The target is an RNA-binding protein from Paracoccus.

Target sequence: MESVRLDVFLWAARFFKTRSLSRQMIESGRIRIDGQTVKPARAVRPGVVLSLRQGRNRRRIEVLALSDTRGPASIAQTLYRDLDPPQPIDPFGDDLD

Starting minibinder sequence: MDFFNIDFEKLSDKEVDAIAARIFKLKKEAKYGLGGYSKEEVAKIKELYYRFEEYLAKYDAQQ

Here is the predicted structure of the unmutated complex.
């Protein structure tokens, strides 16, 4: 497996509970690659950097490995690493719509 | 029955998926002044939105 859909990756890495929610979050503009919003079907590979909002924080993560299945949290944690301390944000005002 | 007092922990995945769209729509309308909401209604929408965002953030690879 050389790439995986972004919506599958985020679900498999346990950022979102369901594939449908993962897709909705991407479509809302909450996830960015190179400062631009992306489609749920965007192919991601190890080395890709994602900017995402989760709760009251913005995170930047690097994809380290791929999965198309949702395993336990200990496995999911091996799929990525955080690049920075989380940046606090006001999620009400920090959305593309 | 009260949408603004929903206990997210008691919802099925399908129910969460369905209400997500409504919550995001309400947030957008309140943020841009599109729904004609009073100040009190905007405050309720903000609180609902923050509660939902906190619920979503519980999904972390560290469990």
């Amino acid at each position: 497996m050389e790439s995986v859909r972004l919506d599958v990756f985020l679900w498999a890495a346990r950022f979102f509970k369901t594939r449908s929610l993962s897709r909705q979050m991407i479509e809302s503009g909450r996830i960015r690659i190179d400062g631009q919003t992306v489609k749920p079907a965007r192919a991601v590979r190890p080395g890709v950097v994602l900017s995402l909002r989760q709760g009251r924080n913005r995170r930047r993560i690097e994809v380290l490995a791929l999965s198309d299945t949702r395993g336990p949290a200990s496995i999911a944690q091996t799929l990525y690493r955080d690049l920075d301390p989380p940046q606090p944000i006001d999620p009400f005002g920090d959305d593309l719509d | 029955m009260d949408f603004f007092n929903i206990d997210f922990e008691k919802l099925s995945d399908k129910e969460v998926d369905a209400i997500a769209a409504r919550i995001f729509k309400l947030k957008k309308e309140a943020k841009y002044g599109l729904g004609g909401y009073s100040k009190e209604e905007v405050a309720k929408i903000k609180e609902l939105y923050y509660r939902f965002e906190e619920y979503l953030a519980k999904y972390d690879a560290q469990q």

All structures and binding effects described here come from computation rather than measurement.

## Design 1: Ala20Glu and Tyr32Gly

With Ala20Glu and Tyr32Gly, the binder is expected to bind far less tightly than the starting design, which remains the current lead. In the binder's first helix, Ala20 grazes target Leu21 and Gln24, while Tyr32 lies against target Asp97 and hydrogen-bonds to it. The variant cannot be placed reliably on the target. Glutamate may crowd a close approach, and glycine removes the ring and tends to loosen a helix, but their effects cannot be separated.

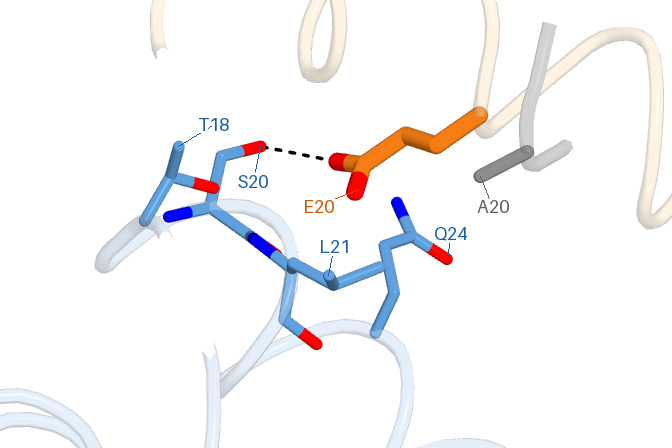
Binder Ala20Glu beside target Thr18, Ser20, Leu21 and Gln24, with the old side chain gray, the new one orange and target residues blue. Throughout, dashed lines are the polar contacts of just the one model drawn; a bond that most other predictions lack is treated as absent in the text.

## Design 2: Tyr59Phe

For Tyr59Phe, the predicted change in binding is essentially none. Tyr59, late in the binder's second helix, rests against target Lys17, and phenylalanine does the same. Elsewhere, binder Tyr32 picks up a hydrogen bond to the backbone of target Leu96. The hydroxyl at position 59 seems dispensable here, and the current lead stands.

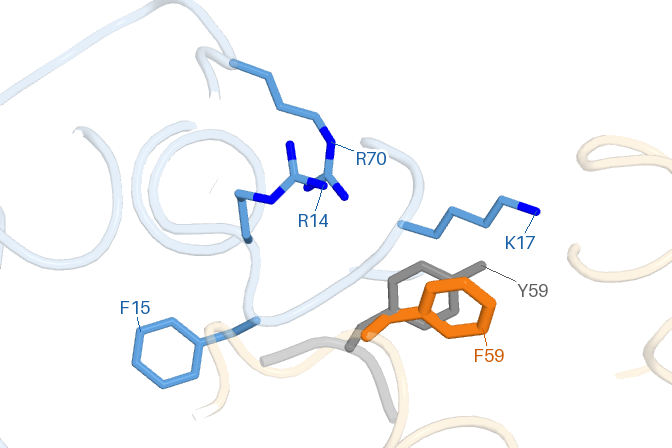
Binder Tyr59Phe among target Arg14, Phe15, Lys17 and Arg70.

## Design 3: Tyr49Gln

Tyr49Gln amounts to a predicted setback and is not kept. From the binder's second helix, Tyr49 lies against target Pro91 and Phe92 and hydrogen-bonds to target Arg53. With glutamine there is no dependable bound arrangement to inspect. Glutamine can still form hydrogen bonds, so the likelier loss is the aromatic face, a good partner for proline and phenylalanine rings.

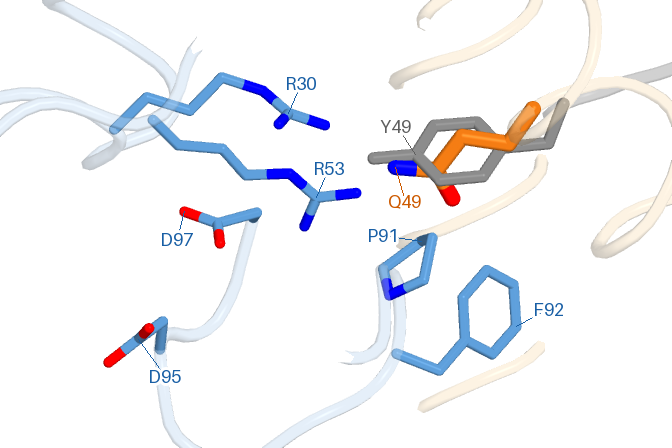
Binder Tyr49Gln with target Arg30, Arg53, Pro91 and Phe92.

## Design 4: Gln62Trp and Gln63Ser

The Gln62Trp and Gln63Ser double mutant is classed as neutral for predicted affinity. At the binder's C-terminus, Gln62 only brushes target Ala73, whereas tryptophan settles against target Lys17. Binder Gln63 hydrogen-bonds to target Arg14 and meets target Ala73, but the shorter serine holds no lasting contact. Gain and loss may cancel, or this end may simply matter little. Neither substitution is carried forward.

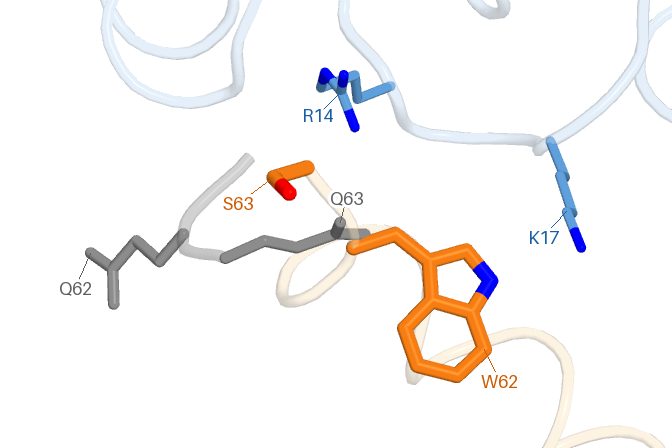
Gln62Trp and Gln63Ser near target Arg14 and Lys17, with the old binder laid onto the new pose.

## Design 5: Tyr59Arg

Evaluated with Tyr59Arg, the binder is predicted to bind about as strongly as the current lead. Arginine keeps the tyrosine's contact with target Lys17 despite their like charges, perhaps through the aliphatic parts of the side chains. Binder Tyr49 gains a hydrogen bond to target Arg30, while binder Asp13 and Leu56 draw away from target Thr18 and Met25, respectively. Position 59 looks tolerant, and tyrosine stays.

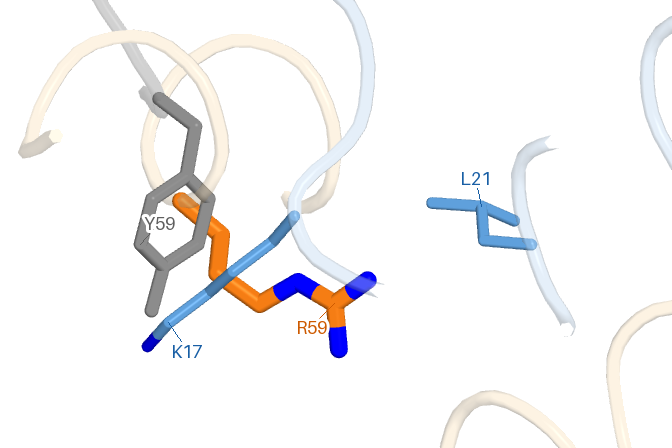
Tyr59Arg near target Lys17 and Leu21, with the old binder superposed on the new pose.

## Design 6: Lys46Leu

Lys46Leu appears to impair modelled binding to the target and is set aside. Lys46, in the binder's second helix, leans on target Phe92, and the leucine variant has no trustworthy placement. Hydrophobicity alone does not seem to satisfy this site. Lysine's longer, flexible chain may fit the ring better, or its charge may interact favorably with the aromatic face.

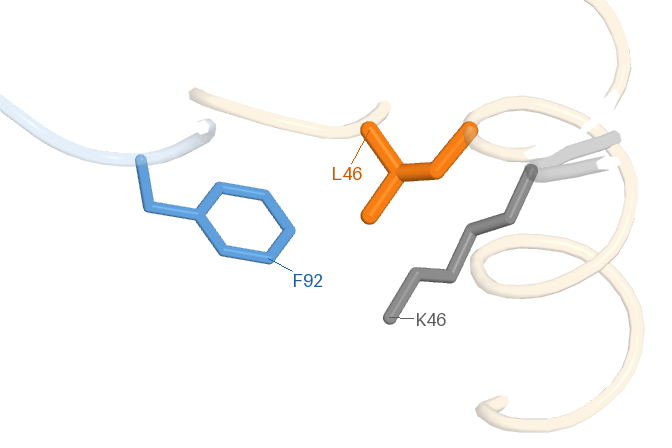
Binder Lys46Leu next to target Phe92.

## Design 7: Ala61Val

With Ala61Val, the binder is expected to bind about as tightly as before. Ala61, near the end of the binder's second helix, makes only glancing contact with target Ala73, and valine finds no stable partner. The added carbon apparently has nothing to bury against, and the starting design is still the current lead.

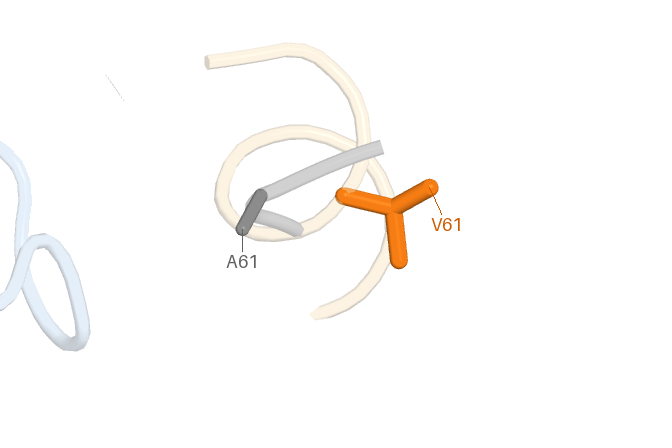
Ala61Val with the old binder laid onto the new pose and no target residue close enough to draw.

## Design 8: Phe24Leu

For Phe24Leu, the predicted change in binding is a large increase, and this design becomes the current lead. Phe24, in the binder's first helix, sits against target Met25. Leucine keeps that contact and also meets Ser28 on the same target helix, while binder Phe52 now reaches target Met25. A plausible reading is that the rigid ring is too bulky here, and a smaller side chain lets the helices seat more comfortably.

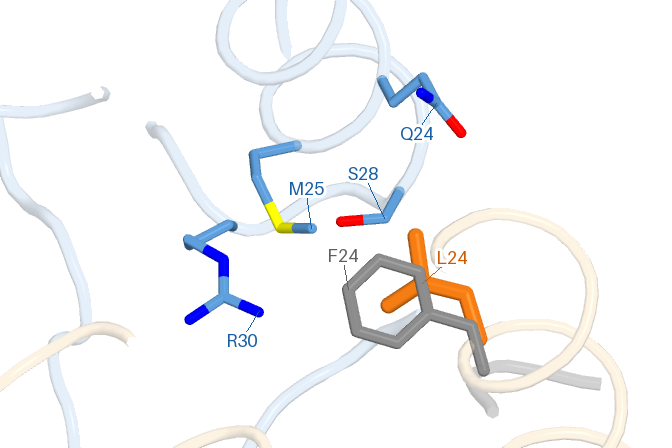
Binder Phe24Leu facing target Gln24, Met25, Ser28 and Arg30.

## Design 9: Tyr50Trp and Phe52Leu

Taken together, Tyr50Trp and Phe52Leu are a predicted setback, and both are dropped. In the binder's second helix, Tyr50 nestles among target Arg56, Pro91 and Phe92 and hydrogen-bonds to target Asp90. Tryptophan, larger and lacking the hydroxyl, merely skims target Gly55, Ile89 and Pro91. Binder Leu52 loses the phenylalanine's contact with target Met25, and binder Tyr49 slips off target Phe92. New contacts from binder Tyr59 and Asp60 do not seem to compensate. Either substitution could be responsible.

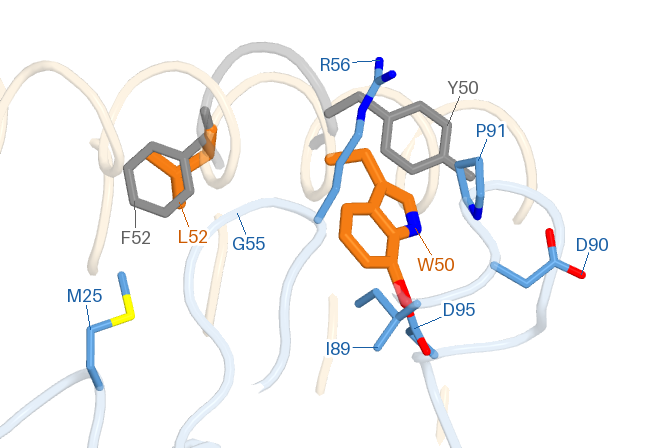
Binder Tyr50Trp and Phe52Leu with target Met25, Gly55, Arg56, Ile89, Asp90 and Pro91.

## Design 10: Ala30Asp

The Ala30Asp mutant is computed to be strongly affinity-reducing, so alanine stays. Ala30, in the binder's first helix, sets its methyl group against target Phe92, whereas aspartate makes no persistent contact. Binder Lys31 also leaves that ring, and binder Tyr49 and Tyr50 lose their hydrogen bonds to target Arg53 and Asp90, although other polar contacts form. A carboxylate is probably a poor neighbor for an aromatic ring in an already acidic loop.

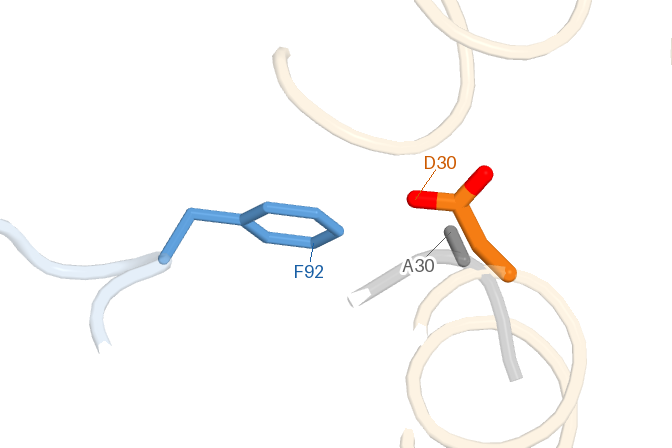
Binder Ala30Asp beside target Phe92.

## Design 11: Phe52Trp

Evaluated with Phe52Trp, the binder is predicted to hold about as strongly as the current lead, which is retained. The larger ring trades target Met25 for target Leu21. Binder Leu56 also parts from target Met25, while binder Lys27 gains a salt bridge to target Asp95. One hydrophobic contact on this target helix seems able to stand in for another.

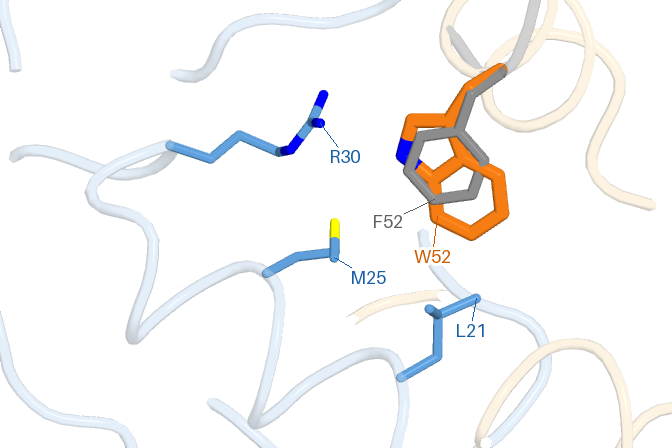
Binder Phe52Trp with target Leu21, Met25 and Arg30.

## Design 12: Lys28Asp

Lys28Asp appears to weaken predicted binding and is not adopted. Lys28, in the binder's first helix, only just reaches target Asp97, and aspartate has no settled contact. So small a difference in contacts hardly explains the result. Longer-range electrostatics might, since the substitution turns a positive charge negative near the target's aspartate-rich tail, and aspartate is also a poorer helix former.

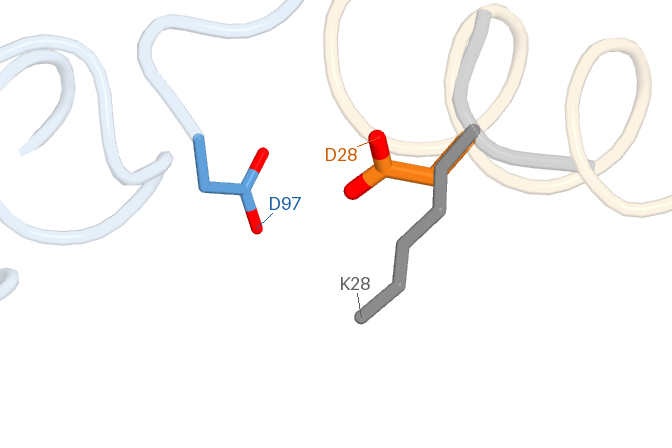
Binder Lys28Asp near target Asp97.

## Design 13: Val16Leu and Lys31Arg

With Val16Leu and Lys31Arg, the binder is expected to bind more tightly, and both first-helix substitutions pass into the current lead. Binder Val16 has no regular partner, but the longer leucine reaches target Lys17. Binder Arg31 lies along target Phe92 and Gly93, as the lysine does. Meanwhile, binder Asp13 stops packing against target Lys17, and binder Asp60 gains a salt bridge to target Arg59 while losing its contact with target Phe15 and its hydrogen bond to target Gln54. Leucine's reach is a tempting explanation, but neither substitution is tested alone.

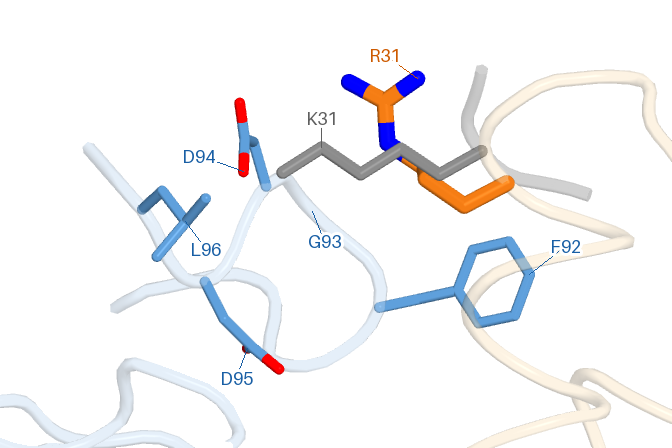
Binder Lys31Arg alongside target Phe92, Gly93, Asp94, Asp95 and Leu96.

## Design 14: Asp60Ala

For Asp60Ala, the computed change in binding is a large increase, making this the current lead. Asp60, late in the binder's second helix, touches target Gln54 and forms a salt bridge with target Arg59. Alanine gives up the bridge and sits lightly by target Arg14, Phe15 and Gln54. Binder Gln63 gains a hydrogen bond to target Arg14 and a backbone hydrogen bond with target Gln77. Stripping water from the carboxylate may cost more than the salt bridge repays, and alanine may also steady the end of the helix.

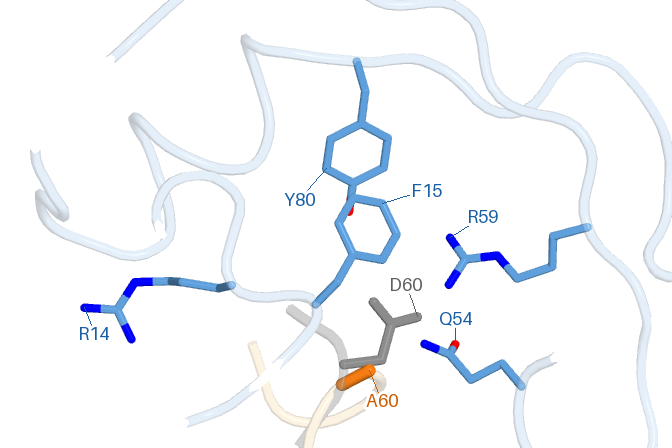
Binder Asp60Ala among target Arg14, Phe15, Gln54, Arg59 and Tyr80.

## Design 15: Arg31His

Arg31His comes out as a neutral change in the predictions. Binder Arg31 lies against target Phe92 and Gly93 and hydrogen-bonds to the backbone of each. Histidine preserves the packing and the bond to target Phe92, but loses the bond to target Gly93. Covering this stretch of loop may matter more than having a guanidinium group. The current lead keeps arginine.

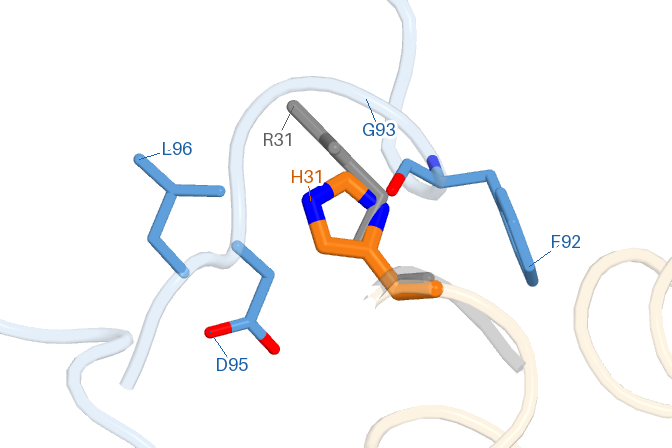
Binder Arg31His with target Phe92, Gly93, Asp95 and Leu96.

## Design 16: Asp13Leu

The Asp13Leu mutant is classed as sharply reducing predicted affinity and goes no further. Asp13, early in the binder's first helix, forms a salt bridge with target Lys17 and touches target Thr18. Leucine contacts both residues but cannot pair with the charge, and a new hydrogen bond from binder Tyr55 to target Lys17 apparently falls short. This suggests that the exposed lysine needs an acidic partner here more than extra hydrophobic surface.

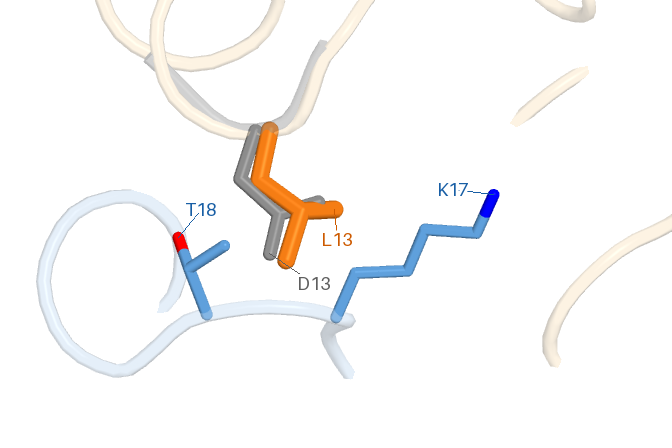
Binder Asp13Leu beside target Lys17 and Thr18.

## Design 17: Leu24Phe

Evaluated with Leu24Phe, which restores the starting residue, the binder is predicted to bind far more weakly than the current lead. Phenylalanine meets target Gln24, Met25 and Ser28 just as leucine does, and binder Leu56 even gains contact with target Met25. The contacts therefore do not account for the loss. Since the ring fares poorly in both backgrounds, its bulk or shape is the likely difficulty, and leucine stays.

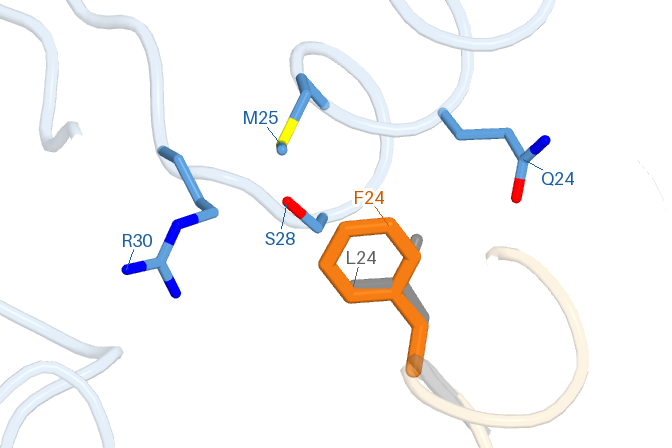
Binder Leu24Phe facing target Gln24, Met25, Ser28 and Arg30.

## Design 18: Leu24Thr

Leu24Thr appears to have little effect on modelled binding. Where leucine fits against target Gln24, Met25 and Ser28, threonine only grazes the latter pair. Giving up that packing costs little, which suggests that avoiding a bulky ring at binder position 24 matters more than filling the space. The current lead is unchanged.

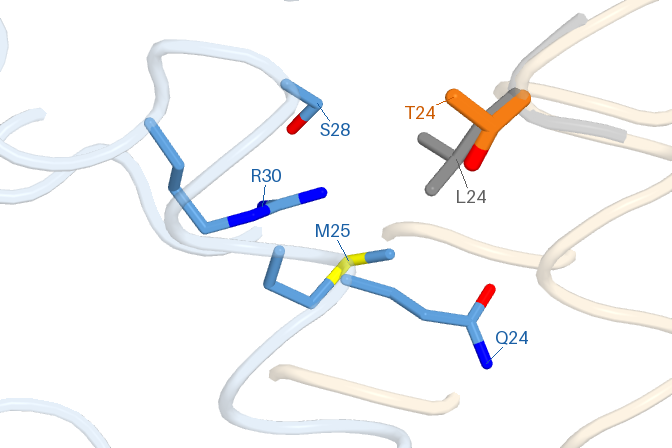
Binder Leu24Thr with target Gln24, Met25, Ser28 and Arg30.

## Design 19: Glu40Lys and Tyr49Phe

With Glu40Lys and Tyr49Phe, the binder is expected to bind about as tightly as the current lead, and neither is kept. Position 40, in the binder's second helix, has no lasting target contact with either charge. Binder Phe49 retains the tyrosine's fit against target Pro91 and Phe92, consistent with the ring being what matters. Elsewhere, binder Lys28 and Arg31 engage target Asp97, while binder Glu53 lets go of target Gly55 and Pro91, so offsetting effects remain possible.

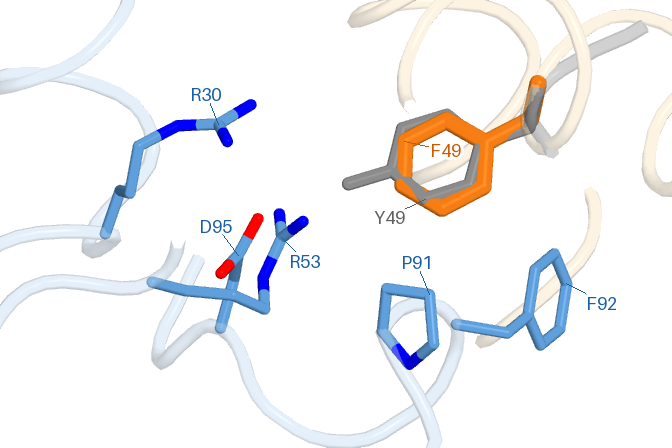
Binder Tyr49Phe among target Arg30, Arg53, Pro91, Phe92 and Asp95.

## The overall picture

The best of the series is design 14, which carries Val16Leu, Phe24Leu, Lys31Arg and Asp60Ala. It is predicted to bind far better than the starting design, and its interface is modelled with confidence.

Final sequence: MDFFNIDFEKLSDKELDAIAARILKLKKEARYGLGGYSKEEVAKIKELYYRFEEYLAKYAAQQ

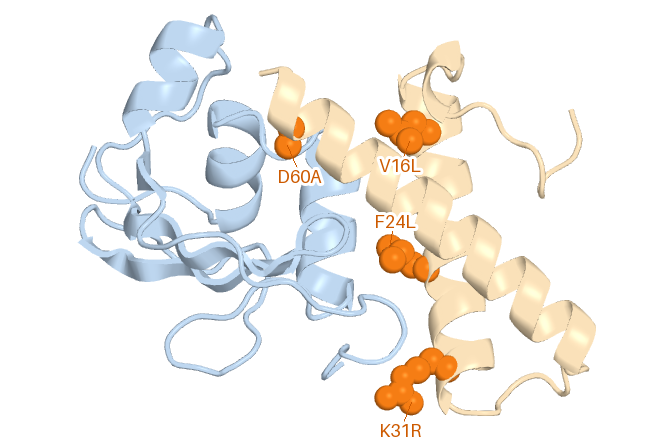
The whole final complex, with the target pale blue, the binder pale orange and the side chains that differ from the start as orange spheres.

The predictions favor a binder that closely surrounds target Pro91 and Phe92. On the binder, that means alanine at 30, lysine at 46, an aromatic ring at 49, arginine or histidine at 31 and probably tyrosine at 50. Positive charge seems to suit the neighboring acidic tail, where binder Lys27 pairs with target Asp95 and Asp97.

Around target Lys17 and Thr18, they favor aspartate at binder position 13, with binder Leu16 and Asp17 adding contacts. Facing target Met25, binder position 24 does best with a moderate or small side chain such as leucine or threonine, while position 52 accepts phenylalanine or tryptophan. Binder position 60 prefers alanine to aspartate, even at the price of a salt bridge, and positions 59 and 61 to 63 tolerate the substitutions tried.

The binder features that the predictions disfavor are phenylalanine at 24, aspartate at 28, 30 or 60, leucine at 13 or 46, and glutamine at 49. Ala20Glu with Tyr32Gly, and Tyr50Trp with Phe52Leu, are also best avoided, though the evidence applies only to each pair.